# Substitutions in a minibinder against RecX

The starting design is a 73-residue minibinder that sets two helices against a helical surface of the regulatory protein RecX from Bacteroidales.

Target sequence: MLKRSTPLTYENALSRAAGLCAKCEQCSPDILKKLNGWGLTASDAARVIRRLEELNFLDDVRFAKAYAHDKLHFSGWGRRKIQQGLWLKRLPNSVVEQAFEDFDEEDEVLAYSEIAKKVIKTKIRQLKEWPLSRESKLKVVKFAMGRGFEYPLVVSIMRELQKSDEK

Starting design: SEYKRLDRSFVKDIYRLYDLVNQVDNGDDLSDAERAGLKAEIHPLAQKASNKVDRLDLLADEMAAKGISPDDD

Here is the predicted structure of the unmutated complex.
């Protein structure tokens, strides 16, 4: 039984890759992997990526911003975990840094803090212990930092929750 | 075990971070230089603690794959 191994032409690969980009944001390293798997030469793969960029189907900064927004808002990831995800996609550090430019806007700063608070509250409820023992506080901190949230923010939220309960 | 030793090291970092953050929060009379100095110590220590959490998570996943609990080892 013959397996299909015929390389796509440049035009067919461009059309197929454009279709993928139209469905959802793509990054160039992921598209390059697909082009290589379709049997394109390095020269033709570079041409396809350049053409997709010219046509605005592909933009790694736009992808990274969408990725960061989605992971924060729908997965509850802090900056550190999002950065790691982008680095695993082999995006350069300059692109990864730009992914967080929108996080400096006032409403996104507030959303980031509120999402971190929700993640922390959920972990606290799972422990079924209040007030938290010293050991349980460490478990909450470890959990929130594992989700990628910064230590000073985590501690600030935990102190806020303790003060709120005292009233 | 590697997990238990790393966890204790993480706990030490967190206690030191707690002390540093308290000095910043409770230091109403700190100079700008003193406050900057404390924050400059906090940042790299928080980074170290975050790296330890990432490694602890990886070790826990590896131990779970082998049927080993971190608490039992």
């Amino acid at each position: 039984m013959l397996k299909r191994s015929t390389p796509l032409t440049y035009e067919n690969a461009l059309s197929r890759a454009a279709g993928l980009c139209a469905k959802c944001e793509q990054c160039s390293p992921d598209i390059l992997k697909k082009l290589n798997g379709w049997g394109l030469t390095a020269s033709d793969a570079a041409r396809v990526i350049r053409r997709l960029e010219e046509l605005n189907f592909l933009d790694d900064v736009r992808f990274a911003k969408a990725y960061a927004h989605d992971k924060l808002h729908f997965s509850g990831w802090g900056r550190r975990k999002i950065q790691q995800g982008l680095w695993l996609k082999r995006l350069p550090n300059s692109v990864v840094e730009q992914a967080f430019e929108d996080f400096d806007e006032e409403d996104e700063v507030l959303a980031y803090s509120e999402i971190a608070k929700k993640v922390i509250k959920t972990k606290i409820r799972q422990l079924k212990e209040w007030p938290l023992s010293r050991e349980s506080k460490l478990k909450v901190v470890k959990f929130a930092m594992g989700r990628g949230f910064e230590y000073p923010l985590v501690v600030s939220i935990m102190r806020e929750l303790q003060k709120s309960d005292e009233k | 075990s590697e997990y238990k030793r790393l966890d204790r090291s993480f706990v030490k970092d967190i206690y030191r971070l707690y002390d540093l953050v308290n000095q910043v929060d409770n230091g109403d009379d700190l100079s700008d230089a003193e406050r900057a100095g404390l924050k400059a110590e906090i940042h790299p220590l928080a980074q170290k603690a975050s790296n330890k959490v990432d490694r602890l998570d990886l070790l826990a996943d590896e131990m779970a794959a082998k049927g080993i609990s971190p608490d039992d080892d």

On binder helix 1, Phe10, Val11, Ile14, Tyr15 and Leu17 cover a patch formed by the target's Arg134, Leu138, Lys142, Met145 and Tyr151. At either end, binder Asp7 and Asp25 form salt bridges with target Lys142 and Arg159, respectively. On helix 2, Val53 rests on target Met145, while Ser50, Asn51 and Asp54 gather around target Arg80.

All structures and outcomes here are computed predictions rather than measurements. Each variant makes a substitution in the running best, initially the starting design, and only improvements are carried forward.

## Ser50Trp

With Ser50Trp, predicted binding deteriorates relative to the running best. The small serine sits against target Arg80, and an indole ring may simply not fit there. The variant cannot be placed reliably on the target, so crowding remains an inference.

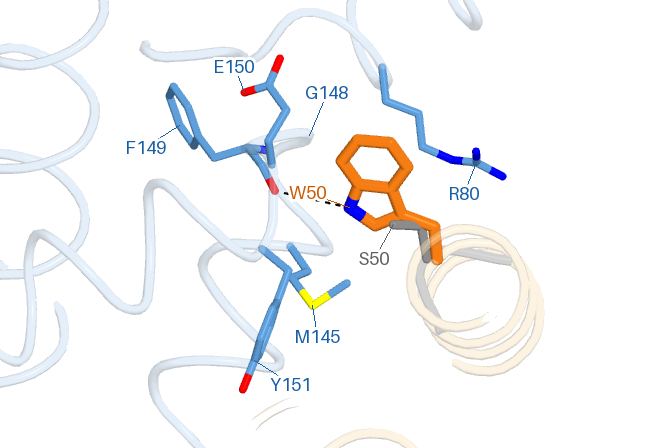
Ser50Trp near target Arg80, Met145 and Tyr151, with the old side chain gray, the new one orange and target residues blue. In every panel, a dashed line is a polar contact in that particular model; the text counts only contacts that most of the models share.

## Phe10Val

Phe10Val reduces modelled target engagement. The phenylalanine lies across target Lys142 and Met145, but the variant gives no dependable structure for comparison. Valine, shorter and less suited to a helix, may give up that packing without offering anything in return.

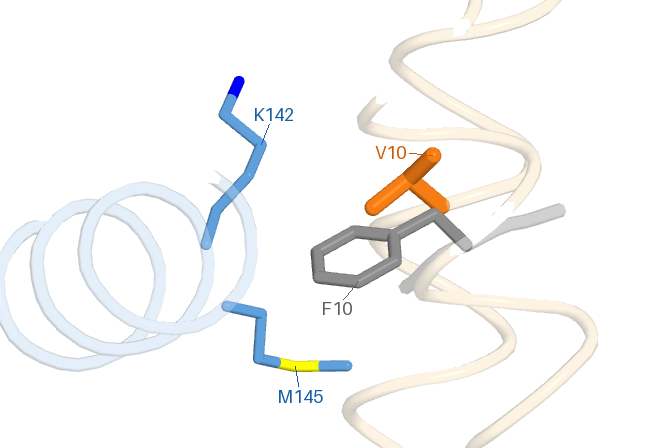
Phe10Val beside target Lys142 and Met145.

## Tyr18Asp

Tyr18Asp is expected to improve binding. The tyrosine on helix 1 only grazes target Tyr151 and Arg159, whereas aspartate forms a salt bridge with Arg159. A negative charge appears more useful on this basic surface than a loosely engaged ring. This variant becomes the running best.

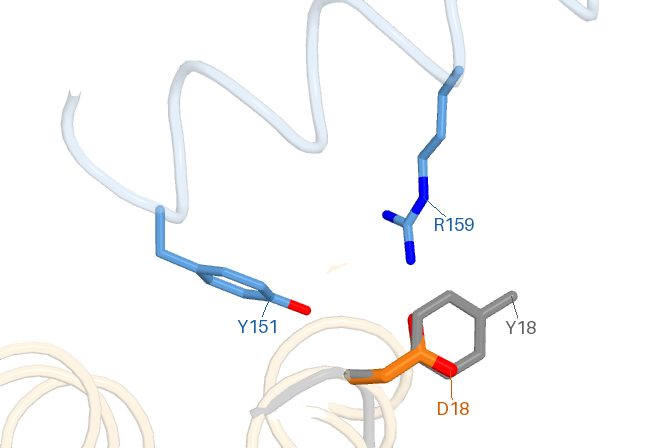
Tyr18Asp beside target Tyr151 and Arg159.

## Ser50Arg

With Ser50Arg, predicted binding deteriorates sharply. No trustworthy arrangement of the complex emerges, but replacing the serine next to target Arg80 with another arginine plausibly brings both crowding and charge repulsion.

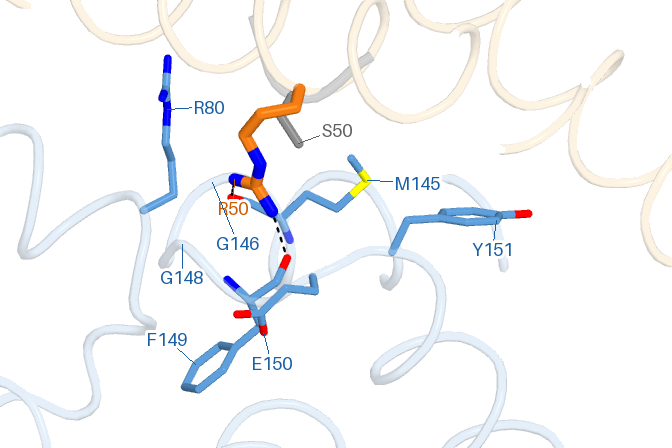
Ser50Arg near target Arg80, Met145 and Tyr151.

## Ile14Asn

Ile14Asn lowers computed engagement of the target. Like isoleucine, asparagine contacts target Leu138 and Tyr151, and it adds hydrogen bonding to Tyr151. Those bonds probably fail to repay the cost of stripping water from an amide in a hydrophobic patch. Binder Tyr15 also loses its packing against target Arg134.

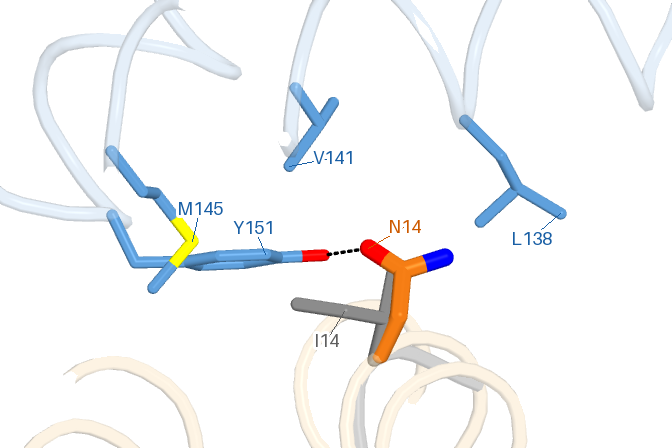
Ile14Asn among target Leu138, Val141, Met145 and Tyr151.

## Ala46Phe

Ala46Phe is expected to weaken binding. The alanine on helix 2 scarcely reaches target Met145 and Tyr151, while phenylalanine presses against both and against Glu150. Added packing does not explain the decline, though the ring may disturb how the helices sit: a hydrogen bond from binder Tyr3 to target Lys142 disappears.

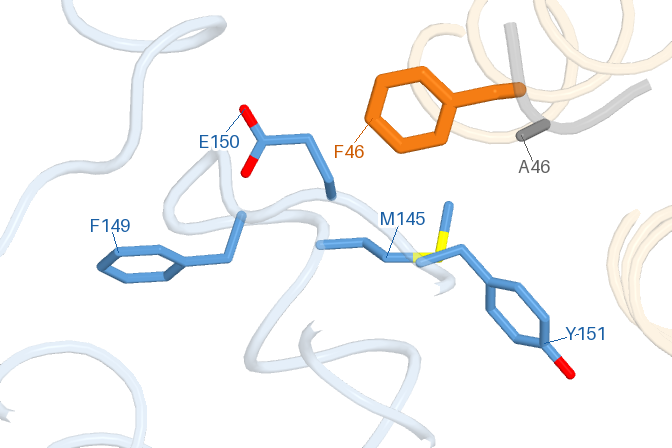
Ala46Phe near target Met145, Phe149, Glu150 and Tyr151.

## Asn51Ala

With Asn51Ala, predicted binding stays about the same. Alanine gives up the hydrogen bond to target Arg80, suggesting that this bond contributes little, perhaps because binder Asp54 also engages that arginine. The running best keeps Asn51.

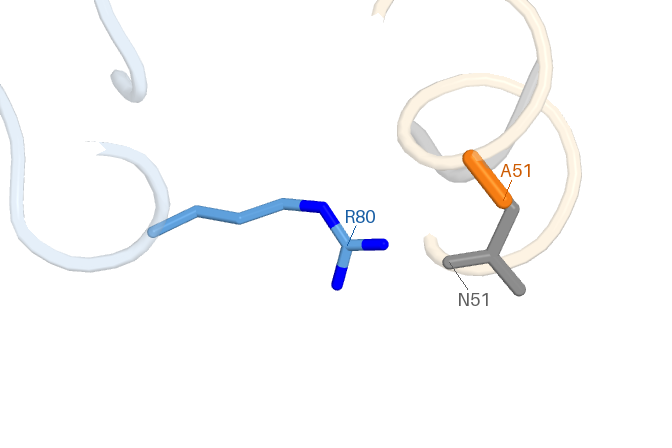
Asn51Ala beside target Arg80.

## Leu56Tyr

Leu56Tyr greatly reduces modelled engagement. The leucine on helix 2 only brushes target Lys142, and the variant's placement is uncertain, so the contacts offer no explanation. The larger ring might disrupt packing between the binder's own helices.

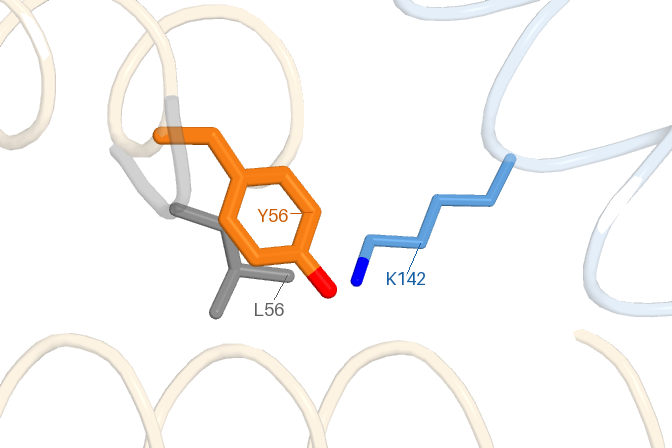
Leu56Tyr beside target Lys142.

## Asp57Asn

Asp57Asn is expected to strengthen binding. Both side chains make only marginal contact with target Gly146, leaving the cause unclear. A neutral amide may be easier to accommodate near the target backbone than a carboxylate. Asn57 joins Asp18 in the running best.

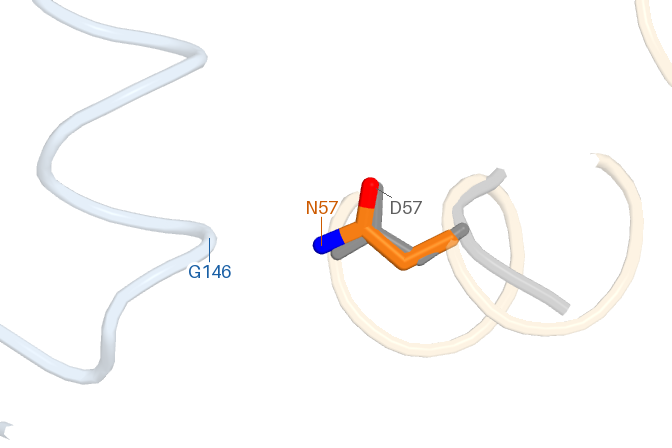
Asp57Asn beside target Gly146.

## Ser50Arg with Asn57 present

When Ser50Arg is made in the updated running best, predicted binding again deteriorates sharply, and the complex again cannot be modelled with confidence. The change at position 57 apparently does nothing to relieve the likely conflict with target Arg80, the serine's neighbour.

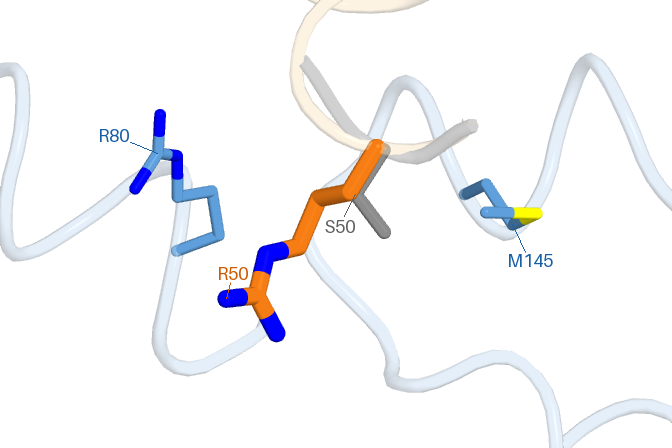
Ser50Arg beside target Arg80 and Met145.

## Ala49Ile

Ala49Ile reduces computed engagement. Isoleucine packs against target Met145, which alanine hardly reaches, and binder Asp18 gains salt bridges to target Arg134 and Lys137. However, binder Phe10 loses its packing with target Met145, as does binder Ile14 with target Tyr151. Extra bulk on helix 2 seems to displace useful contacts on helix 1.

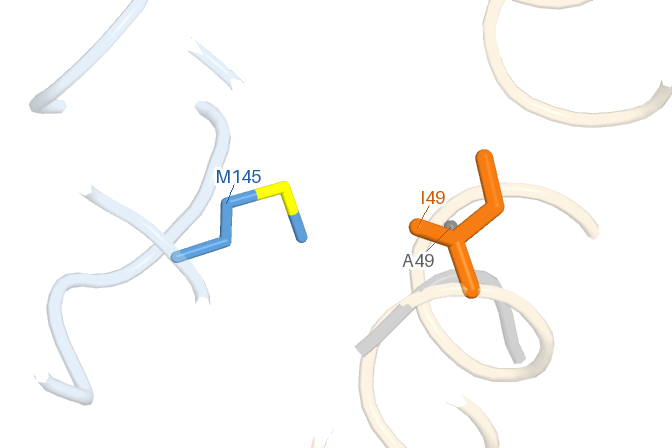
Ala49Ile beside target Met145.

## Leu17Glu

Leu17Glu is expected to weaken binding greatly. Glutamate keeps leucine's contact with target Tyr151, adding a hydrogen bond to it and a salt bridge to Arg159. Yet the binder shifts: its Ser50 moves from target Arg80 to Tyr151, and its Phe10 leaves target Met145. This rearrangement, with the cost of partly burying a charge, probably outweighs the new bonds.

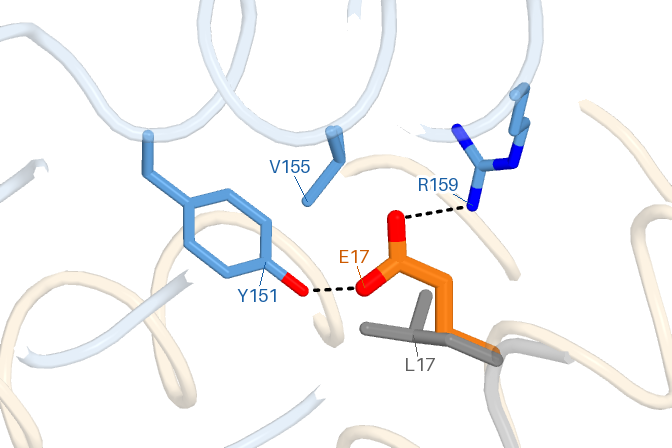
Leu17Glu near target Tyr151, Val155 and Arg159, with the old binder laid onto the new pose.

## Ile14Leu

With Ile14Leu, predicted binding improves greatly. In the running best, isoleucine touches target Leu138, Met145 and Tyr151, whereas leucine settles against Val141, Lys142 and Tyr151. Leucine is the same size but branches farther from the backbone, which may seat helix 1 better.

Binder Asp18 also gains salt bridges to target Arg134 and Lys137, and binder Tyr15 a backbone hydrogen bond to Arg134. These appear with Ala49Ile too, so they are unlikely to explain the gain alone. Hydrogen bonds from binder Tyr3 to target Lys142 and binder Asp54 to target Gln84 are lost, and so seem dispensable. Leu14 is carried forward.

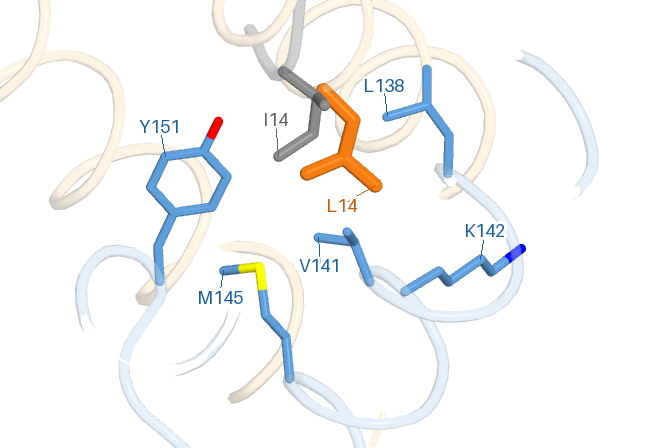
Ile14Leu among target Leu138, Val141, Lys142, Met145 and Tyr151.

## Ser50Gly

Ser50Gly gives modelled engagement comparable to the running best. A backbone hydrogen bond to target Arg80 replaces serine's packing there. Together with the tryptophan and arginine variants, this suggests that small size matters more than the hydroxyl. Ser50 stays.

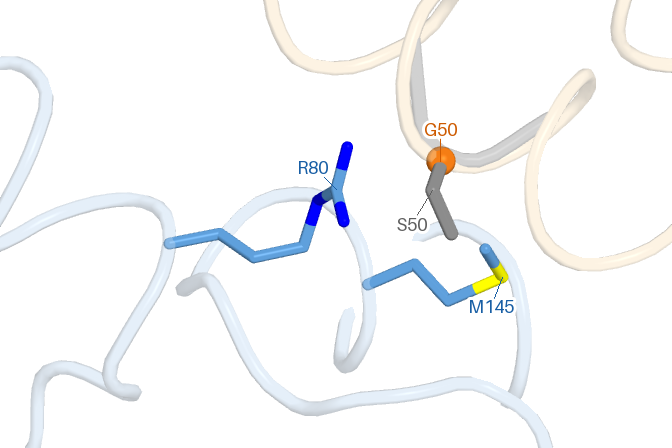
Ser50Gly beside target Arg80 and Met145.

## Asp25Asn

Asp25Asn is expected to leave binding much as it is. The salt bridge to target Arg159 gives way to simple packing. An ion pair at the end of the interface may be worth little because water competes for both charges.

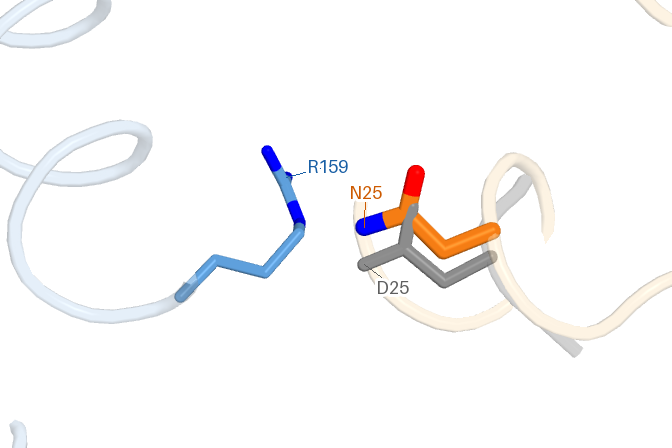
Asp25Asn beside target Arg159.

## Asp54Glu

With Asp54Glu, predicted binding is essentially unchanged. Glutamate preserves the salt bridge to target Arg80 and the backbone hydrogen bond to Gln84, while packing against both. Either acid seems to serve, and Asp54 is retained.

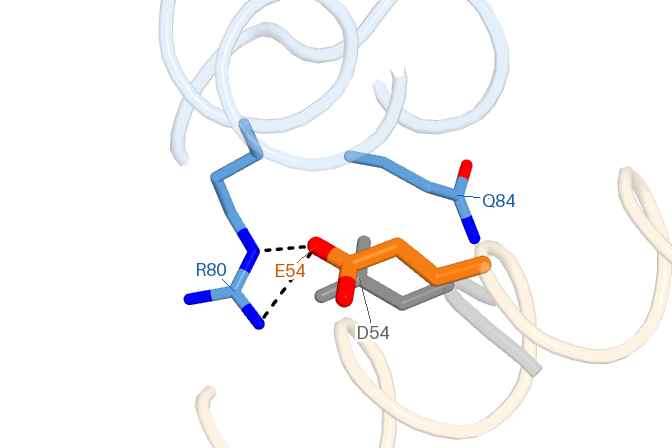
Asp54Glu beside target Arg80 and Gln84.

## Leu58Asn

Leu58Asn leaves computed engagement close to that of the running best. Leucine lies against target Gln84 and Leu88, while asparagine hydrogen-bonds to Gln84, and binder Asp54 picks up packing there. The exchange appears roughly even.

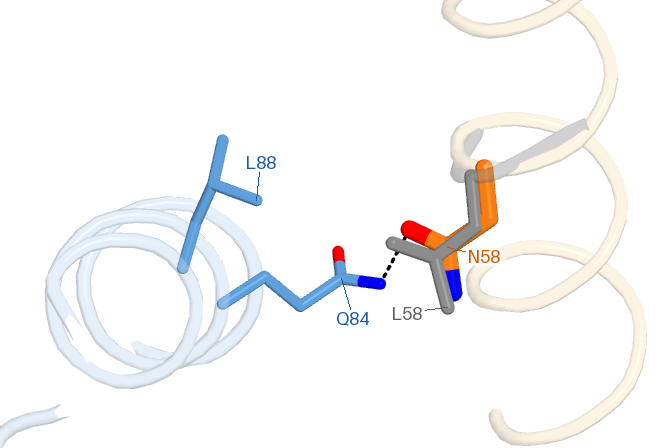
Leu58Asn beside target Gln84 and Leu88.

## Phe10Asp

Phe10Asp is expected to make little difference to binding. Aspartate trades the ring's packing on target Lys142 and Met145 for a salt bridge to Lys142, while binder Val11 and Leu14 take up contact with Lys142 and Met145, respectively. Such compensation could explain why aspartate is tolerated where valine is not, although the valine variant also lacks Leu14 and the other retained substitutions.

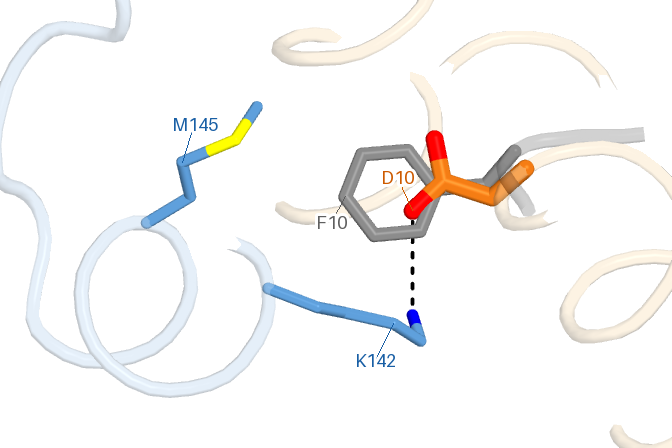
Phe10Asp beside target Lys142 and Met145.

## Tyr15Glu

With Tyr15Glu, predicted binding holds about steady. Glutamate keeps the backbone hydrogen bond to target Arg134 and the contact with Leu138, losing only the packing against Arg134. The aromatic ring therefore seems optional.

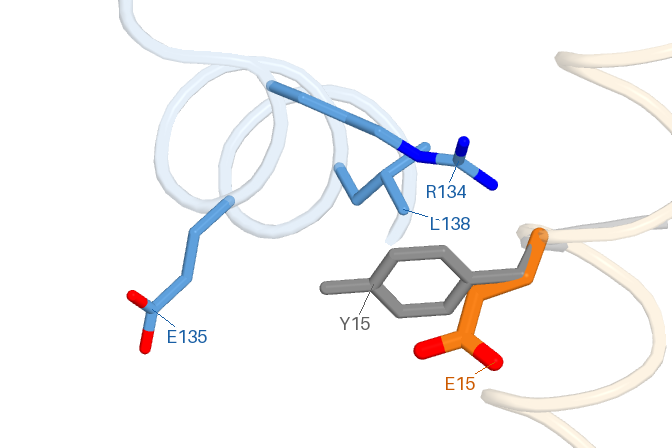
Tyr15Glu near target Arg134, Glu135 and Leu138.

## Ile14Leu/Tyr18Asp/Asp57Asn

The best design overall carries Ile14Leu/Tyr18Asp/Asp57Asn. It is predicted to bind far better than the start, with a confidently modelled interface.

Final sequence: SEYKRLDRSFVKDLYRLDDLVNQVDNGDDLSDAERAGLKAEIHPLAQKASNKVDRLNLLADEMAAKGISPDDD

In this model, binder Asp18 pairs with target Arg134 and Lys137 rather than Arg159, and binder Asp19 also pairs with Arg134. Binder Asn57 now hydrogen-bonds to the backbone of target Gly146, consistent with an amide suiting that spot.

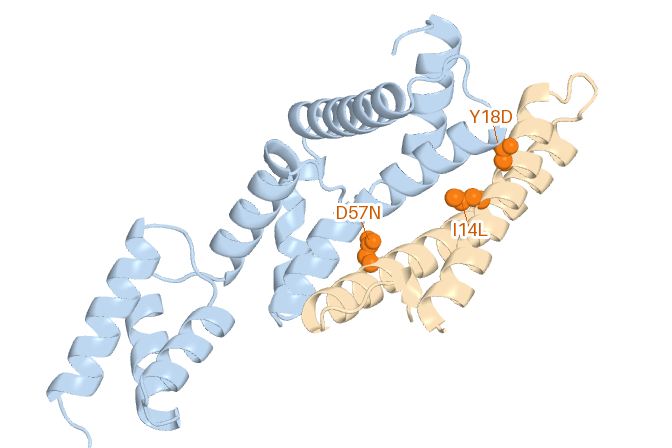
The final complex, with the target pale blue, the binder pale orange and the Ile14Leu/Tyr18Asp/Asp57Asn side chains as orange spheres.

## What RecX wants from a binder

The predictions favor a hydrophobic centre bordered by acidic residues. Leucines at binder positions 14 and 17 cover the target surface around Val141, Lys142 and Tyr151, with Val53 against target Met145. Aspartate at 18 meets the target's basic residues, either acid at 54 pairs with target Arg80, and neutral asparagine is preferred to aspartate at 57.

They also favor small side chains at binder positions 46, 49 and 50, while positions 15, 25, 51 and 58 tolerate the substitutions tried. Position 10 accepts phenylalanine or, in the improved design, aspartate, but valine fares worse in the starting design. The models argue against asparagine at 14 and tryptophan at 50, and most strongly against glutamate at 17, arginine at 50 and tyrosine at 56. New contacts appear to be of little help when they put polar groups into the hydrophobic centre or crowd the helices.